# Designing a minibinder for mitomycin resistance protein

The target, mitomycin resistance protein from Burkholderiales: MSIKPPEKATRALECRSLEQIPNIGYALAADLRSIGIQWPADLIGRNAFALYLMLCKHTGVLQDPSVLDTFLAAVDFMSGSPAAPWWHYTAIRKEKYGQALQTLIDDDRSAPHRVEEAFAMYGP

The starting binder, 65 residues long: PEFRGYIRTEEGMIEQARWEWEQNGEEVALEFLQSEAVLEAFGDNIVAWKNFAERTMAELRKEAQ

Modelled complex:
Amino acid sequence: MSIKPPEKATRALECRSLEQIPNIGYALAADLRSIGIQWPADLIGRNAFALYLMLCKHTGVLQDPSVLDTFLAAVDFMSGSPAAPWWHYTAIRKEKYGQALQTLIDDDRSAPHRVEEAFAMYGP
Amino acid sequence: PEFRGYIRTEEGMIEQARWEWEQNGEEVALEFLQSEAVLEAFGDNIVAWKNFAERTMAELRKEAQ
């Protein structure tokens, strides 16, 4: 029986921990902390694709694209947008980042080491 | 948990649909299964995607009874 996560915030101002952000559970909150995002306010003004690439570099593997969807939702929510499930962001992600992400996927299949080179362009 | 990490397996998508049903009801679970996020996991294979959605909803309906 897992520990029940804290209640989700309905607005950015109510968030005190990453786990209160809609769509962000314990695992993804730990991932965000591992790349230097400690508090909900640390997401304000951040680029979701850059965060996605930082996580891929940190873990050494290309993360599922739904992680980027979730980061898009989280950044939007912390910036004042209404809560929405991460899977509402898939179409937006494909429109904004589909080509860039496809290039990363293609490079990963032919030369997995190239994912690290992409992070050098977008990381801290 | 709202996000289970690795969604692109059938198991991961079923668990997400179950969570959506438990939190927001049958209609939202179906909406998720019909979403672009799930279709993308099937590489735009419409037949496989629809079959998966139908099987998953049947499973969830049994669980709800």

The target site offers two tryptophans, Trp86 and Trp87, a patch formed by Leu28, Ser66 and Val67, the acidic Asp64, and the basic Arg93 and Lys94. All structures and binding effects here are predicted, not measured. Each round mutates the working design, the best binder so far, and is compared with it.

## Round 1: Glu2 to Gly, Glu31 to Asp

Problem: Classify binding after these mutations as increased, decreased or unchanged.

Solution: Increased, by prediction, and this becomes the working design. Position 2 has no steady target contact before or after. The shorter Asp31 only grazes target Trp87, where glutamate packed, and the binder shifts. These contacts do not explain the gain.

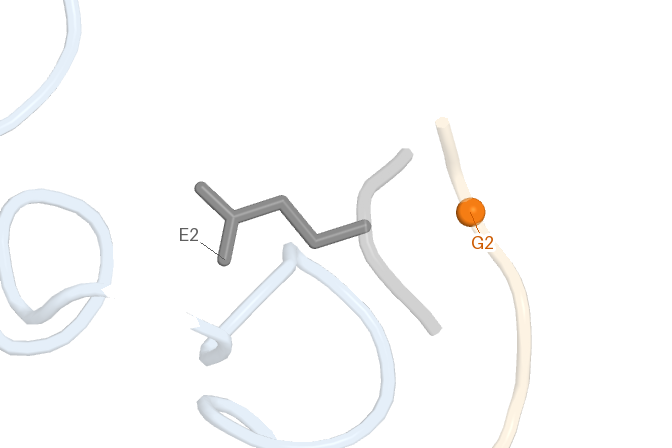
Glu2 to Gly, with the old binder overlaid on the new pose: old side chain gray, new orange, and no target residue (blue elsewhere) near enough to draw. The close-ups each come from a single predicted structure, whose polar contacts are dashed; the discussion ignores those that don't recur across predictions.

## Round 2: Gly2 to Glu, Glu20 to Gln

Problem: Can you tell me whether this variant gains or loses affinity?

Solution: Neither, as modelled, so the working design stays. The pose shifts and Glu2 brushes target Tyr26. Gln20 rests on target Trp87 as the similarly sized glutamate did, suggesting that this contact needs no charge.

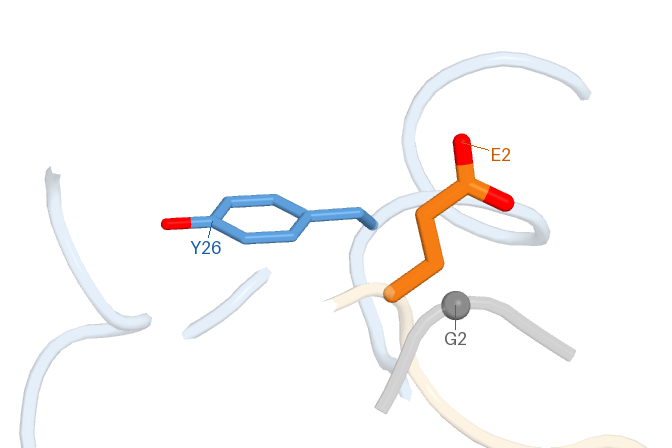
Gly2 to Glu beside target Tyr26.

## Round 3: Gly2 to Glu, Gln16 to Glu

Problem: Consider this pair. Does it raise, lower or preserve binding?

Solution: It raises predicted binding, and both mutations join Asp31 in the working design. Glu2 lies against target Gly25, where glycine had no steady partner, while position 16 still only skims target Trp87. In the shifted pose, binder Pro1 gains a backbone hydrogen bond to target Asn23 and packing against Pro85 and Trp87. A better seated N-terminus may explain the gain, though neither mutation can take sole credit.

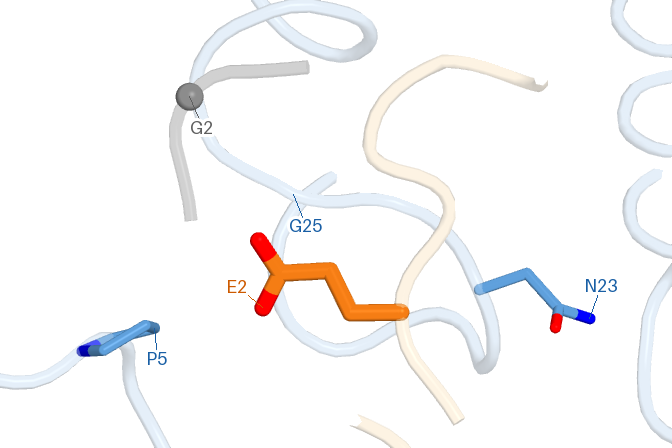
Gly2 to Glu near target Pro5, Asn23 and Gly25, with the old binder overlaid on the new pose.

## Round 4: Arg8 to Met, Glu22 to Asp

Problem: Is binding increased, decreased or unchanged?

Solution: Greatly decreased, by prediction, and the working design stands. Arg8 forms a salt bridge with target Asp64, which neutral methionine cannot replace. The binder moves and its Pro1 loses its contacts. Position 22 has no steady partner either way, so the lost bridge is the likelier cause.

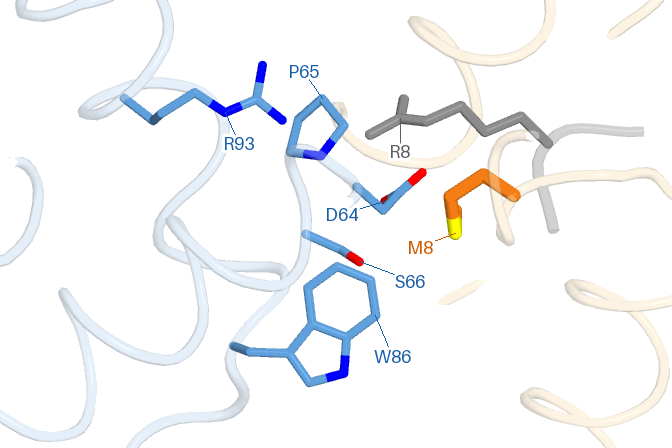
Arg8 to Met with target Asp64, Trp86 and Arg93.

## Round 5: Phe3 to Arg, Asp44 to Tyr

Problem: Would you say this variant gains or loses affinity?

Solution: It loses heavily in computed affinity and is set aside. Phe3 nestles among target Leu28, Ser66, Val67, Thr70 and Trp86, with a backbone hydrogen bond to Asn23. Charged arginine, a poor match for that largely nonpolar patch, only grazes Leu28. Tyr44 trades a salt bridge with target Lys94 for packing, and that lysine switches from binder Glu36 to Glu40. Either mutation could be responsible.

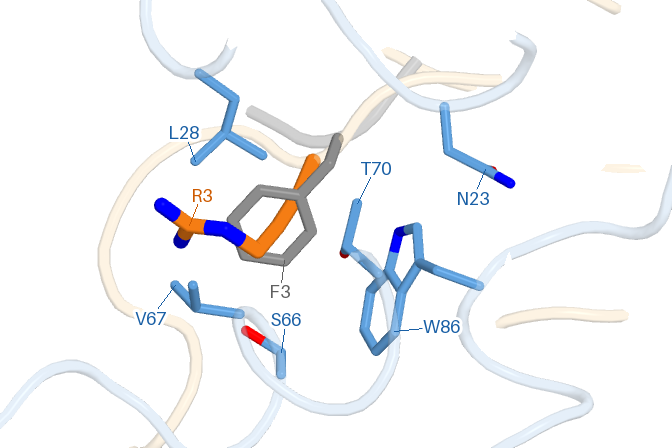
Phe3 to Arg with target Asn23, Leu28, Ser66, Val67, Thr70 and Trp86.

## Round 6: Arg8 to Ser, Glu20 to Gln

Problem: Consider these two. Do they raise, lower or preserve binding?

Solution: They lower predicted binding sharply, and neither is kept. Short, neutral Ser8 hardly reaches target Asp64, and binder Pro1 comes loose. New contacts, binder Glu2 with target Lys8 and binder Ile7 with target Trp86, do not compensate. Gln20 still meets target Trp87 and seemed tolerated in round 2, so suspicion falls on the missing Arg8 salt bridge.

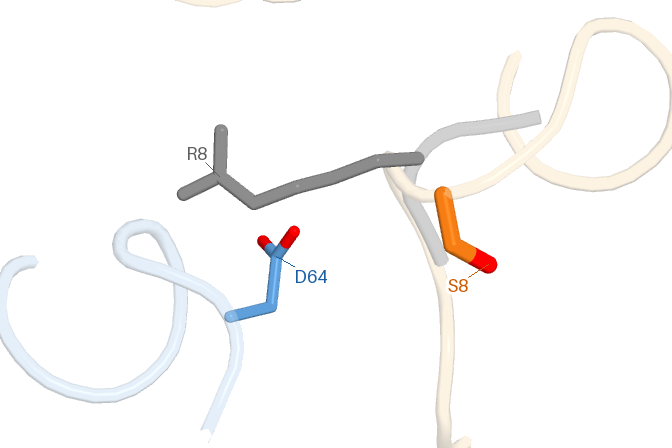
Arg8 to Ser near target Asp64, with the old binder overlaid on the new pose.

## Round 7: Phe3 to Leu, Asp31 to Glu

Problem: Classify the effect on binding: increased, decreased or unchanged?

Solution: Decreased by a wide predicted margin, so the working design remains. Leucine is hydrophobic, yet holds none of Phe3's contacts. In the working design, Asp31 hydrogen-bonds to target Trp87 and His88; the longer glutamate merely leans on Trp87. Binder Pro1 also detaches, although binder Glu20 gains a hydrogen bond to Trp87. Both the ring and the shorter acid may matter.

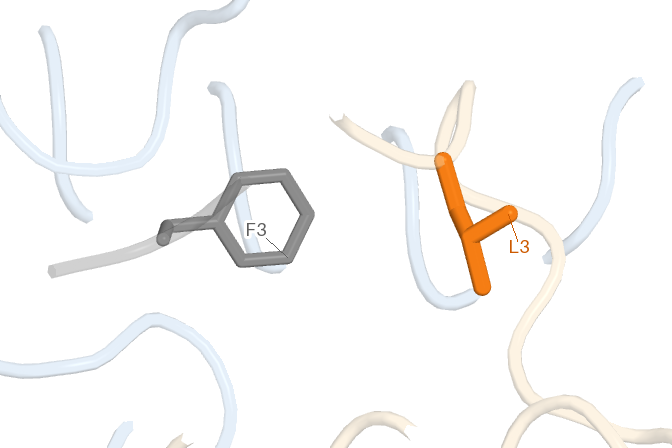
Phe3 to Leu, with the old binder overlaid on the new pose and no target residue near enough to draw.

## Round 8: Tyr6 to Ile, Glu16 to Asn

Problem: Please tell me whether affinity is gained or lost.

Solution: Much predicted affinity is lost, and the pair is dropped. Like tyrosine, Ile6 sits against target Ser66 and Trp86, and it adds a backbone hydrogen bond to Ser66. Position 16 stays marginal. The contacts leave the loss unexplained, though a broad ring and a negative charge are gone.

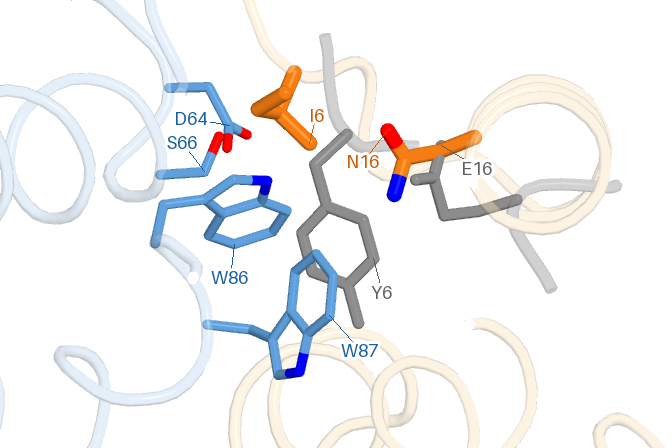
Tyr6 to Ile and Glu16 to Asn with target Asp64, Ser66, Trp86 and Trp87.

## Round 9: Phe32 to Tyr, Glu40 to Asn

Problem: Take these mutations together. Do they raise, lower or preserve binding?

Solution: They lower modelled binding greatly and are discarded. Phe32 covers target Trp86 and Trp87, while Glu40 forms a salt bridge with target Arg93. The variant cannot be placed reliably, so a buried hydroxyl or a missing charge is only a possible cause.

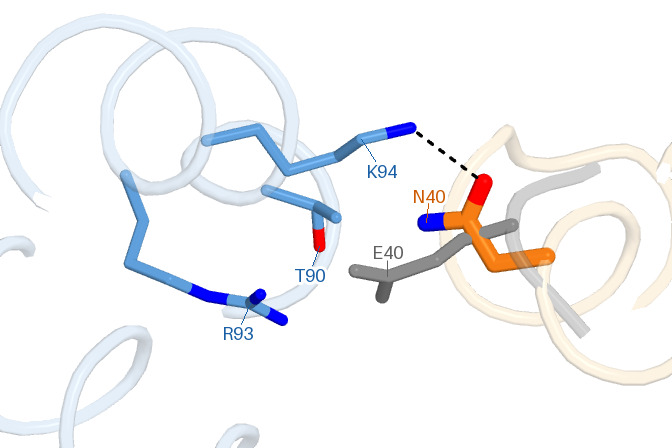
Glu40 to Asn with target Thr90, Arg93 and Lys94.

## Round 10: Glu16 to Arg, Glu20 to Thr

Problem: Would you class binding as increased, decreased or unchanged?

Solution: Strongly decreased in the prediction; the working design holds. Arg16 only brushes the target tryptophans, and Thr20 keeps the packing on Trp87. Binder Arg4 gains a salt bridge with the target's Asp31, but binder Pro1 loses its hold. Perhaps shedding two acids and adding a base suits this partly basic site poorly.

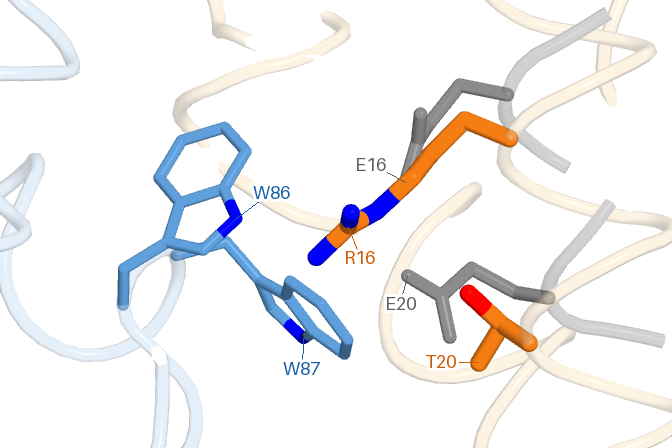
Glu16 to Arg and Glu20 to Thr with target Trp86 and Trp87.

## Round 11: Glu2 to Gln, Glu40 to Val

Problem: Who can tell me whether this variant gains or loses affinity?

Solution: It is predicted to lose a great deal and is not kept. Glu2 rests on target Gly25, and Glu40 pairs with target Arg93. No trustworthy pose emerges, but valine cannot form that salt bridge, which may be the larger cost.

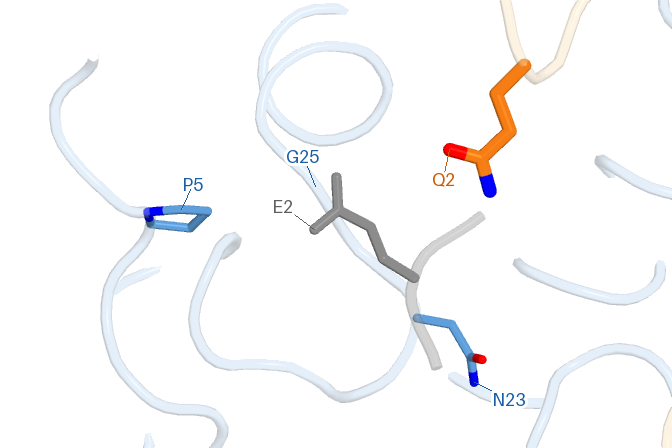
Glu2 to Gln, overlaid on the working design's pose, near target Pro5, Asn23 and Gly25.

## Round 12: Glu2 to Ser, Glu36 to Met

Problem: Consider this combination. Does it raise, lower or preserve binding?

Solution: It lowers computed binding steeply, leaving the working design in place. Glu36 lies along target Thr90 and Ala91 and forms a salt bridge with Lys94. Methionine offers length without charge, and Ser2 may lose the contact with target Gly25. With the pose uncertain, both explanations are tentative.

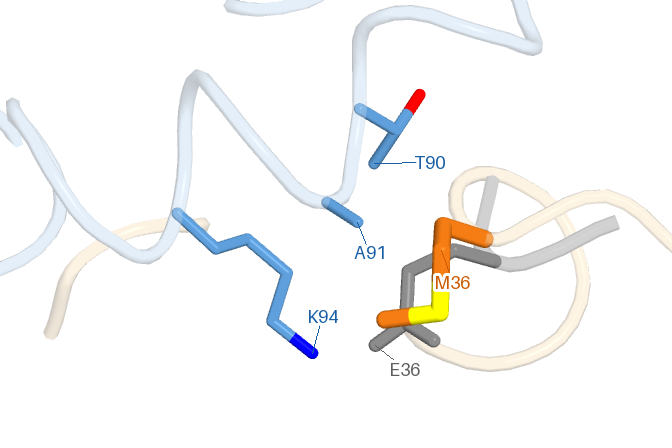
Glu36 to Met, overlaid on the working design's pose, near target Thr90, Ala91 and Lys94.

## Round 13: Asp31 to Arg, Glu40 to Lys

Problem: Classify binding after these charge reversals as increased, decreased or unchanged.

Solution: Greatly decreased, as modelled, and neither is retained. Asp31 engages target Trp87 and His88, and Glu40 meets target Arg93 and Lys94. Arginine probably cannot copy the short acid's hydrogen bonds, and Lys40 would face like charges, but there is no dependable pose to check.

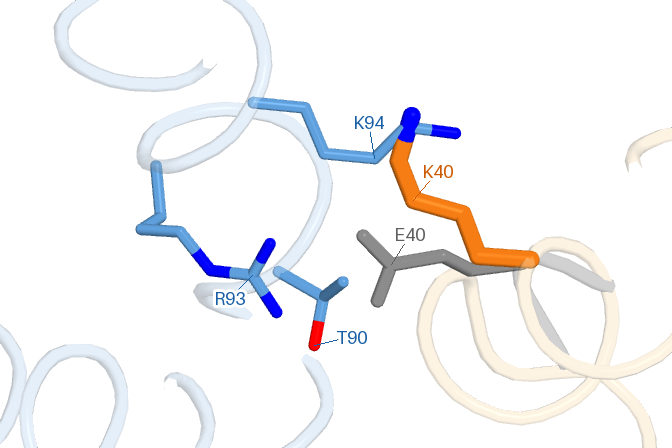
Glu40 to Lys, overlaid on the working design's pose, near target Thr90, Arg93 and Lys94.

## Round 14: Glu2 to Ile, Glu36 to Ser

Problem: Could you say whether affinity is gained or lost?

Solution: A large loss is predicted, so the working design continues. Ser36 gives up the salt bridge to target Lys94 and scarcely reaches Thr90 and Ala91. Ile2 leaves target Gly25, and in the shifted pose binder Pro1 exchanges its usual partners for target Trp86. Losing either glutamate could account for this.

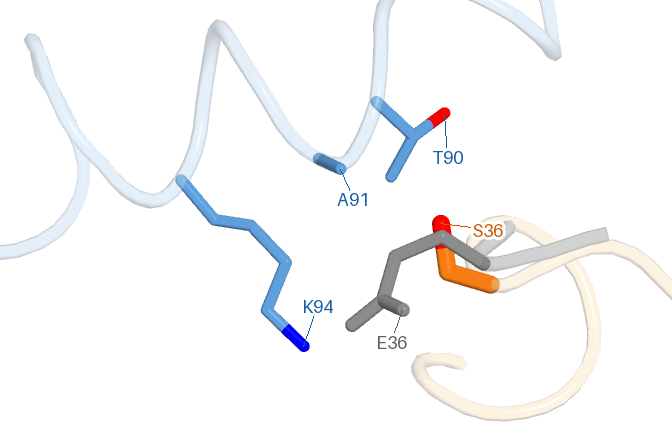
Glu36 to Ser with target Thr90, Ala91 and Lys94.

## Round 15: Pro1 to Met, Phe3 to Met

Problem: Consider two methionines. Do they raise, lower or preserve binding?

Solution: They lower expected binding severely and are left behind. Both backbone hydrogen bonds to target Asn23 survive. However, Met1 trades target Trp87 for Ala84, and Met3 misses target Val67. Flexible chains may fill these spaces less well than rings do.

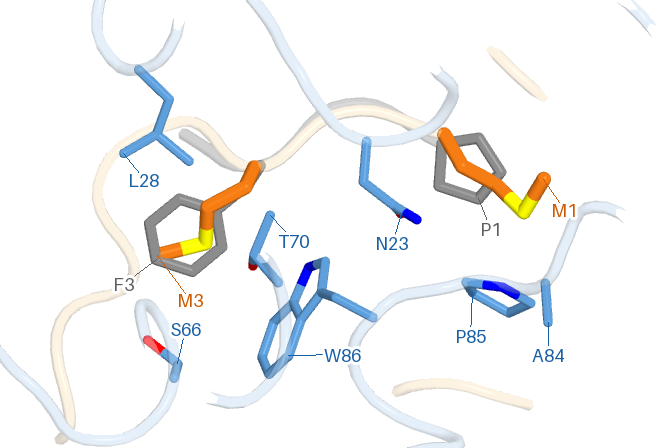
Pro1 to Met and Phe3 to Met with target Asn23, Leu28, Ala84, Pro85 and Trp86.

## Round 16: Phe3 to Met, Glu40 to Lys

Problem: Is binding here increased, decreased or unchanged?

Solution: Sharply decreased, by prediction, and the working design stays. The variant's placement is unresolved. Removing the ring from the patch around target Leu28 and putting a positive charge opposite target Arg93 could each contribute.

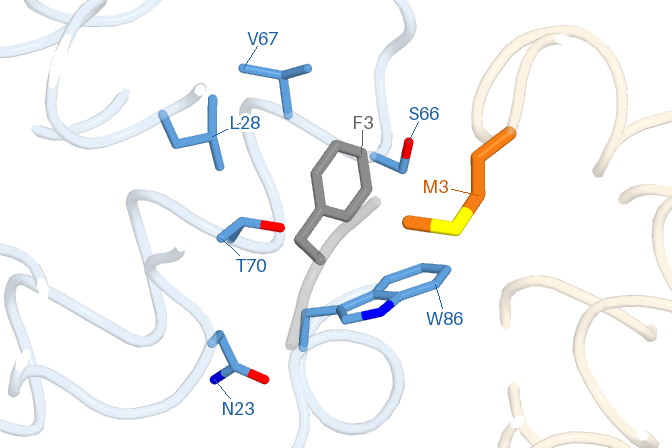
Phe3 to Met, overlaid on the working design's pose, near target Leu28, Ser66, Val67, Thr70 and Trp86.

## What this target wants

The best design comes from round 3: PEFRGYIRTEEGMIEEARWEWEQNGEEVALDFLQSEAVLEAFGDNIVAWKNFAERTMAELRKEAQ

It differs from the start only by Gln16 to Glu and Glu31 to Asp, yet its predicted binding is far better and its interface is confidently modelled.

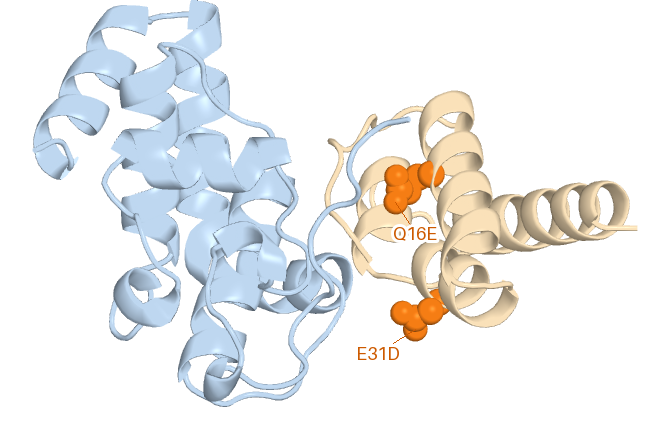
The final complex, target pale blue and binder pale orange, with the changed side chains, Glu16 and Asp31, as orange spheres.

Because mutations come in pairs, preferences at single positions are inferences. The predictions favor rings in the binder's opening loop: Pro1 against target Pro85 and Trp87, Phe3 in the patch around target Leu28 and Val67, and Tyr6 on target Trp86. Binder Phe32 and Ala37 add nonpolar cover for both tryptophans, while Glu2 rests on target Gly25.

Around that core, they favor matched polar partners: binder Arg8 for target Asp64, a short acid at binder position 31 for target Trp87 and His88, and acids at binder positions 36, 40 and 44 for target Arg93 and Lys94. They argue against replacing Phe3, even with leucine or methionine, against neutralizing Arg8, and against removing or reversing the negative charges that face the target's basic pair.